Designing a minibinder for ribosome-binding factor A

Target, ribosome-binding factor A from the Parcubacteria group: MKRRAIQVAEELAHHAGVYLQRESNRTSLITVTRADVSPDLKNATIYVSVLPHEEEERAIAFVKRQRGLFREYLKSHSKLKFLPFIDFVIDEGEKNRQRVDDLTRT

Starting binder: SREELLEDYRTRLYYTQLLIAQFRRAIRWIIRRLRSGGISPRERRELRRYLRRQRRFAARKERKARRIRRIIRELEA

The two are predicted to dock like this:
């Protein structure tokens, strides 16, 4: 159901934000901006934004390497019975979309 | 059911508010970095660009939270 996928996505975005926040400490900032979960609840994509831009490649490689550890983190920190397969991607939509969603908010 | 919808929206509000807190922490970090000095003009421009982006993320989620609170109020009426 769409509502369940949305709820799971929002929960995953929170846990990913908490898990990754320690990587945003000195020279780079990694922020979870949103997540999507497939309708069958088997696949999740977590979107991140990285500052500065030149750290983006290193950060995404790092967070993709963290997929297994994050999955283990979720087993002890979430109430989800079945965990989707998780991938991390750069949120290109906000970088390229600039004002698209801002226009719909008014 | 009405109670199931309320539980769903309350859970979504909870996680939406936690994500807003994350964006506000990022904003505070960026502002602190901008005030600390010792950054190049290029770094300053990127920090300001990212600050605007984080404010947009926060504003978008704050609007979502307001919509969810409105729905909860209607369901409780």
């Amino acid at each position: 159901m769409k509502r369940r996928a949305i709820q799971v996505a929002e929960e995953l975005a929170h846990h990913a934000g908490v898990y990754l926040q320690r990587e945003s400490n000195r020279t780079s900032l990694i922020t979870v901006t949103r997540a999507d979960v497939s309708p069958d609840l088997k696949n999740a994509t977590i979107y991140v934004s990285v500052l500065p831009h030149e750290e983006e490649e290193r950060a995404i490689a790092f967070v993709k390497r963290q997929r297994g550890l994050f999955r283990e983190y979720l087993k002890s920190h979430s109430k989800l019975k079945f965990l989707p397969f998780i991938d991390f991607v750069i949120d290109e939509g906000e970088k390229n979309r600039q004002r698209v969603d801002d226009l719909t908010r008014t | 059911s009405r109670e199931e919808l309320l539980e769903d929206y309350r859970t979504r509000l909870y996680y939406t508010q936690l994500l807003i807190a994350q964006f506000r922490r990022a904003i505070r970090w960026i502002i602190r970095r901008l005030r600390s000095g010792g950054i190049s003009p290029r770094e300053r421009r990127e920090l300001r660009r990212y600050l605007r982006r984080q404010r947009r993320f926060a504003a978008r989620k704050e609007r979502k939270a307001r919509r969810i609170r409105r729905i909860i109020r209607e369901l409780e009426a």

All structures and binding outcomes here are computational predictions, and none has been measured.

Problem 1. What does R12A, in the binder's first helix, do to the starting design? Solution. Computed binding goes down. R12 lies against target E10 and forms a salt bridge with it. Alanine has neither the reach nor the charge for this, and the variant cannot be placed on the target with confidence.

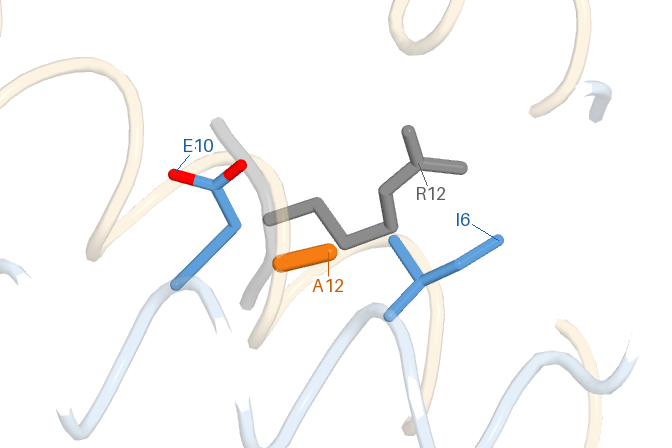
R12A beside target I6 and E10, with the old side chain in gray, the new one in orange and target residues in blue. In every panel, a dashed line is a polar contact in that particular model; the text follows the consensus of the predictions, so the two can differ.

Problem 2. How does R12N fare at the same position? Solution. It is predicted to be deleterious, and its binding mode is uncertain. Asparagine can form hydrogen bonds but is short and uncharged. Taken with alanine, this suggests that target E10 calls for a long, positive partner here.

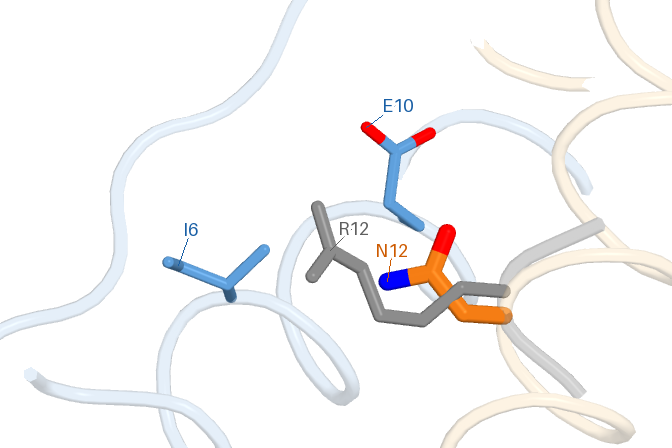
R12N with target I6 and E10.

Problem 3. What follows from K64E in the second helix? Solution. The substitution is predicted to destabilize the complex. K64 also forms a salt bridge with target E10, so glutamate probably turns attraction into repulsion. No reliable arrangement emerges, and the starting design remains the current lead.

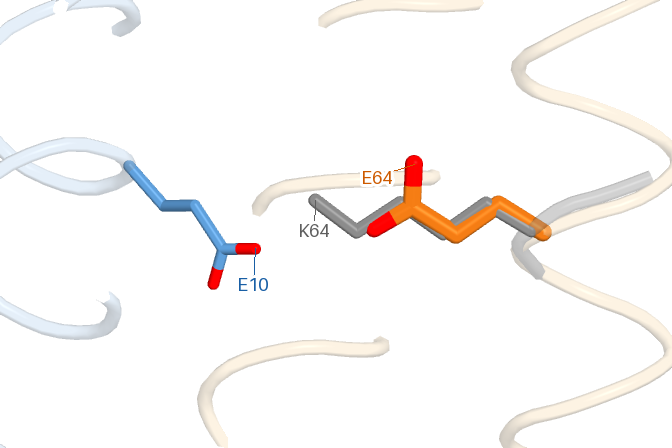
K64E near target E10, with the variant laid onto the earlier design's pose.

Problem 4. What is the effect of Y50Q in the second helix? Solution. The variant is inferior by the score. Y50 rests on target L29, S49, V50 and L51 and hydrogen-bonds to T31 and S49. Glutamine offers polar groups but no broad ring to cover these strand residues, which may be why the variant finds no convincing fit.

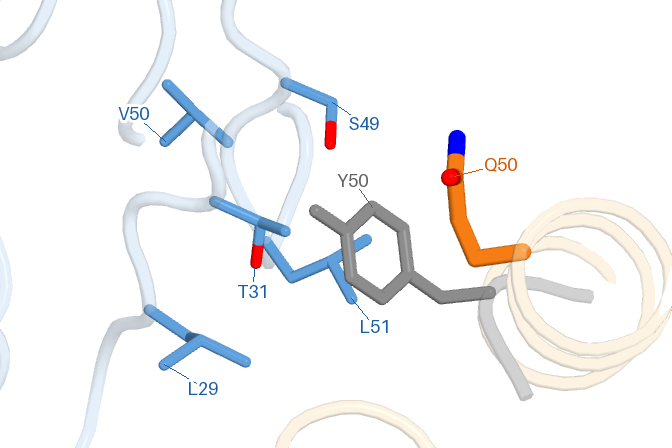
Y50Q with target L29, T31, S49, V50 and L51.

Problem 5. How does the complex respond to I30Y in the first helix? Solution. Computed binding falls sharply. I30 makes a hydrophobic contact with target L29. Tyrosine's larger ring and polar tip may not fit there, although the predicted structure is too uncertain to show this.

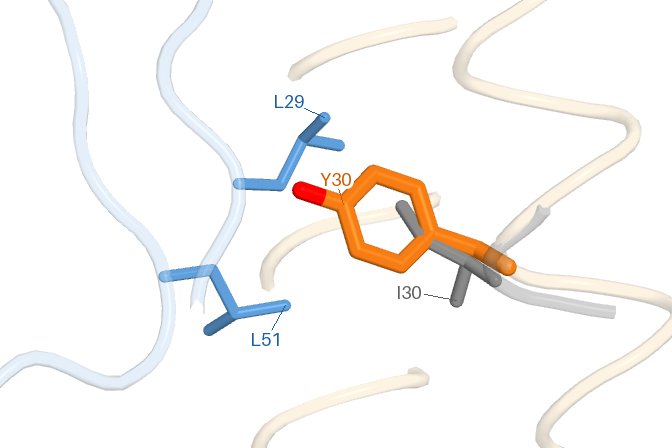
I30Y with target L29 and L51.

Problem 6. What happens with Y15H in the first helix? Solution. Computed binding goes up, and the variant becomes the current lead. Histidine keeps tyrosine's contacts with target E10, E11 and H14 and adds a hydrogen bond to H14, so a compact polar ring seems to suit this patch. Other shifts may contribute: binder R49 gains a salt bridge to target D102, while binder R60 loses one to D101.

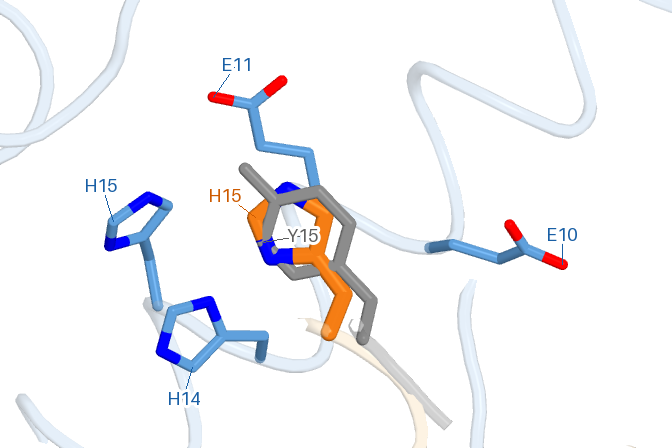
Binder Y15H with target E10, E11, H14 and H15.

Problem 7. What does D8E, early in the first helix, do to the current lead? Solution. It is predicted to be beneficial and is carried forward. D8 touches and hydrogen-bonds to target Q7. Glutamate preserves this and also forms a salt bridge with target R3, presumably because its extra methylene brings the charge within reach.

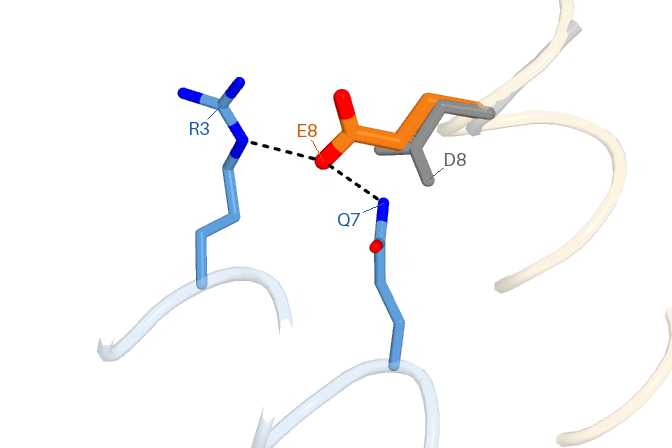
D8E with target R3 and Q7.

Problem 8. Where does K64H leave the design? Solution. Computed binding goes down, so lysine stays. The salt bridge to target E10 becomes a hydrogen bond from histidine, which is mostly uncharged at neutral pH. Together with K64E, this points to a preference for positive charge.

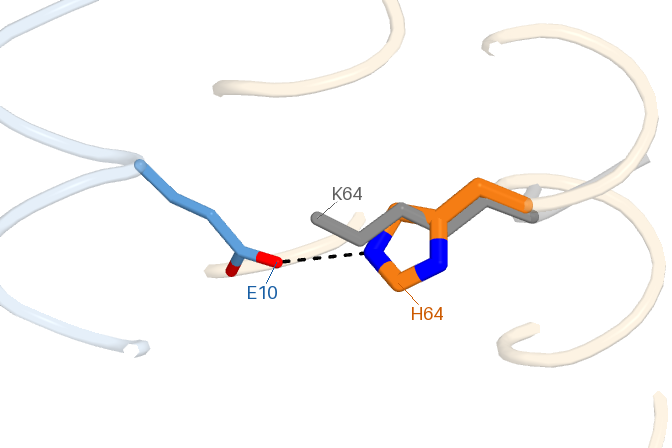
K64H with target E10.

Problem 9. How does E46L in the second helix compare? Solution. It is far inferior by the score, with no dependable placement on the target. E46 sits near the like charge of target E54, but it also touches L51 and P52 and hydrogen-bonds to the backbone of H53. Leucine's side chain cannot make that bond, a loss that may outweigh any relief from repulsion.

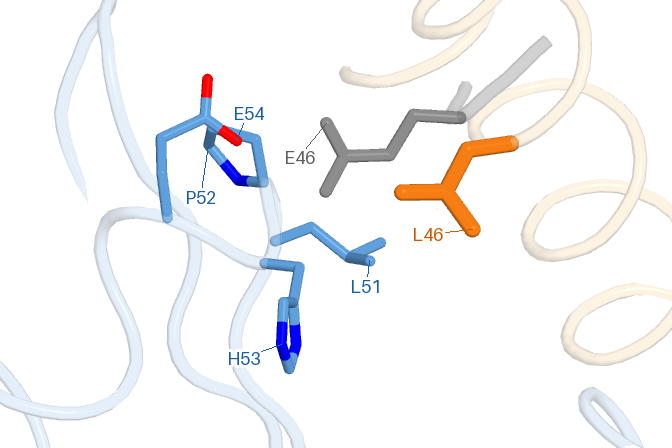
E46L with target L51, P52, H53 and E54.

Problem 10. What comes of Q22M in the first helix? Solution. It is predicted to destabilize the complex greatly. Q22 lies against target T31 and hydrogen-bonds to the backbone of V32. Methionine is similar in length but lacks the amide, which probably helps position the binder along this strand. The variant's orientation is left unresolved.

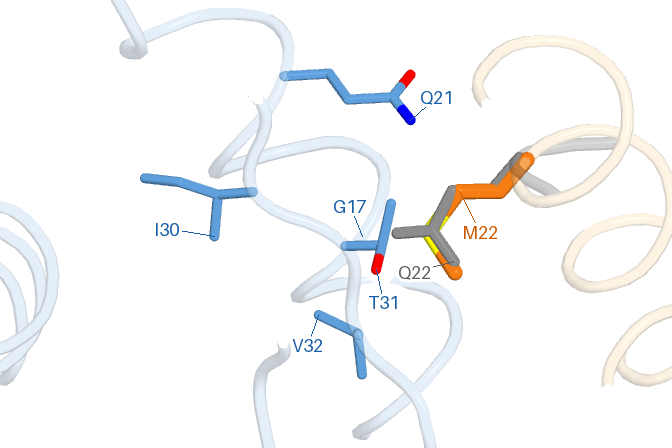
Q22M with target G17, Q21, I30, T31 and V32.

Problem 11. What does F23Y do at the neighboring position? Solution. Computed binding drops steeply, and no trustworthy complex is obtained. F23 covers target T31, V32 and T33. Tyrosine adds only a hydroxyl, so a plausible inference is that this spot lacks room or a hydrogen-bonding partner for it.

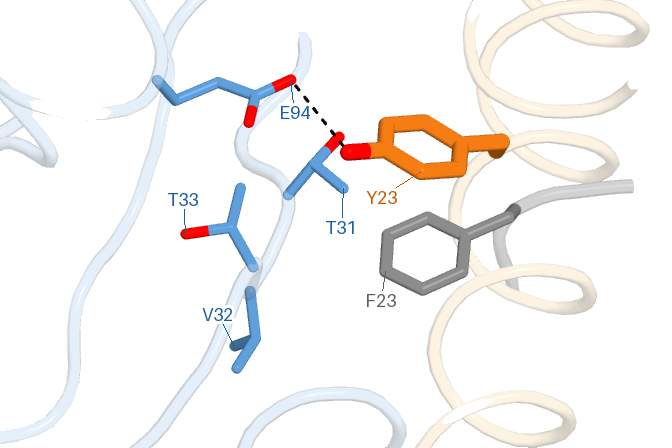
F23Y with target T31, V32, T33 and E94.

Problem 12. What is the result of I68Y, late in the second helix? Solution. The substitution is predicted to stabilize the complex and joins the current lead. I68 has no consistent contact with the target, whereas tyrosine reaches target E10, lying against it and forming a hydrogen bond. That added reach probably explains the gain, which comes even as binder E8 loses touch with target Q7.

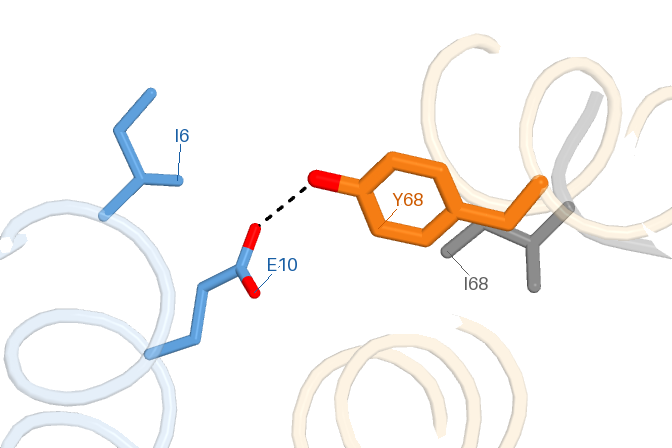
I68Y with target I6 and E10.

Problem 13. How does Y50F fare? Solution. It is predicted to be neutral, and Y50 is retained. Phenylalanine still rests on target S49, V50 and L51 but gives up tyrosine's hydrogen bonds to S49 and the V50 backbone. The ring appears to matter more than the hydroxyl, though small contact changes elsewhere could mask a cost.

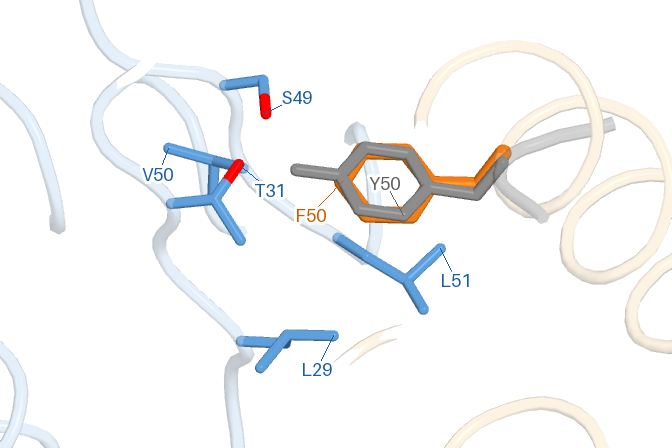
Y50F with target L29, T31, S49, V50 and L51.

Problem 14. What effect does Q22L have? Solution. Computed binding goes down. Glutamine touches target T31 and V32 and bonds to the V32 backbone, while leucine lies against target G17 and V18 instead. As with methionine, a nonpolar side chain seems a poor exchange for the backbone hydrogen bond.

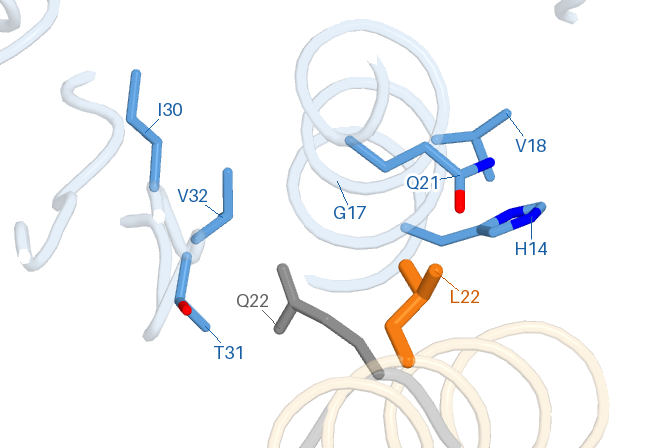
Q22L with target H14, G17, V18, Q21, I30, T31 and V32.

Problem 15. What happens with Y50I? Solution. It is predicted to be strongly deleterious, and the binder's position becomes uncertain. Isoleucine is hydrophobic, but its branched shape probably cannot cover target S49, V50 and L51 as a flat ring does. Of the replacements tried here, only aromatic phenylalanine matches tyrosine.

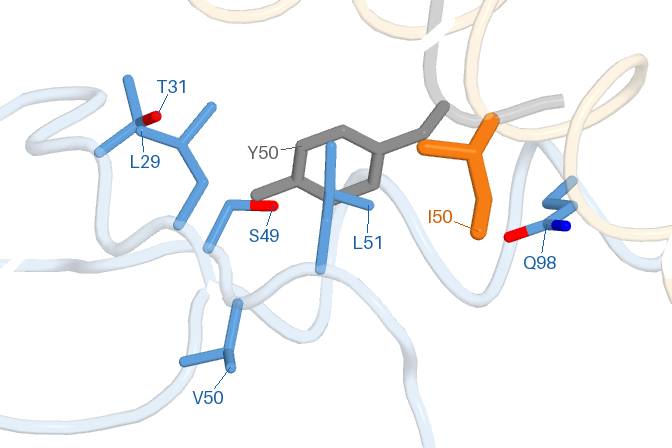
Y50I with target L29, T31, S49, V50, L51 and Q98.

Problem 16. How does T11S in the first helix affect the design? Solution. Computed binding is essentially unchanged, and the current lead keeps threonine. T11 only grazes target Q7, and serine makes no lasting contact, so the lost methyl group apparently contributes little.

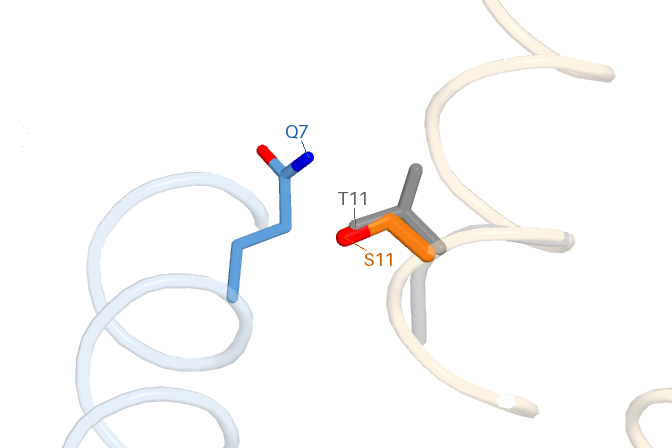
T11S with target Q7.

Problem 17. What does I30L bring about? Solution. The variant is superior by the score and becomes the current lead. Leucine touches target L29 just as isoleucine does, and binder Y50 now reaches L29 too. Differently placed branching may allow a better fit without tyrosine's bulk, and leucine's greater helix propensity may also help.

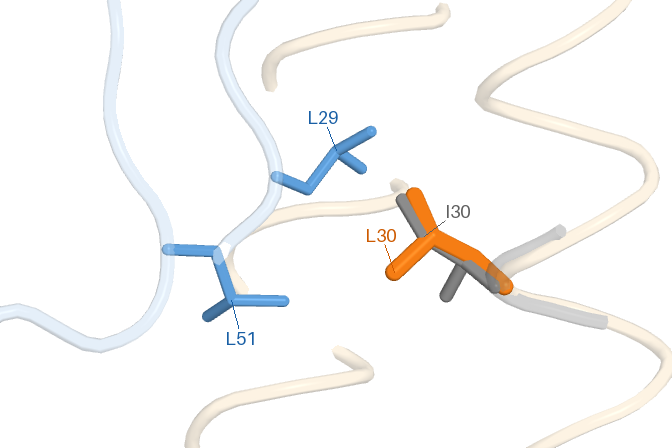
I30L with target L29 and L51.

Problem 18. What follows from L47T in the second helix? Solution. Computed binding goes up, and the substitution is kept. Both side chains merely brush target L51, so local contacts do not explain the result. Elsewhere, binder R53 gains a hydrogen bond to the target D91 backbone and binder Q54 gains one to target S49, while some packing is lost. The effect may therefore be indirect.

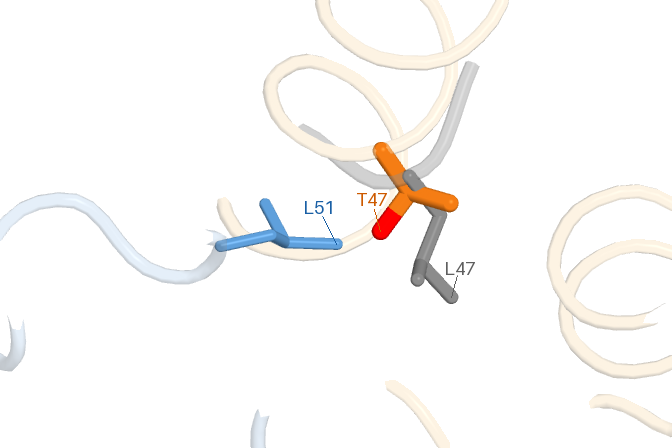
L47T with target L51.

The best design carries D8E+Y15H+I30L+L47T+I68Y. It is far superior to the start by the score, and its interface is predicted with confidence.

Final binder: SREELLEEYRTRLYHTQLLIAQFRRAIRWLIRRLRSGGISPRERRETRRYLRRQRRFAARKERKARRYRRIIRELEA

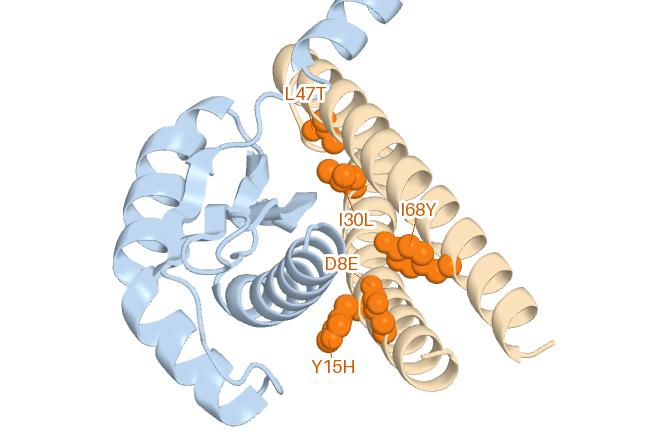
The final complex, with the target in pale blue, the binder in pale orange and the side chains that differ from the start as orange spheres.

What does this target want from a binder? Along the helix that carries target E10, the predictions favor charged and polar partners. Binder R12 and K64 supply long, positive side chains for E10, and Y68 adds a hydrogen bond to it. Binder E8 reaches target R3, and binder H15 bonds to target H14.

On the target's strands, the predictions favor closely fitting nonpolar groups: phenylalanine at binder position 23 against T33, leucine at 30 against L29, and an aromatic ring at 50 over S49 to L51. Beside them, binder Q22 and E46 hydrogen-bond to the target backbone at V32 and H53, and threonine is preferred to leucine at binder position 47. Binder R53, R56, F57 and R60 engage the target between D91 and D101, though no substitution tests their importance.

The predictions argue against removing or reversing the positive charges facing target E10, putting nonpolar side chains at binder positions 22 or 46, placing tyrosine at 23 or 30, and giving up the aromatic ring at 50.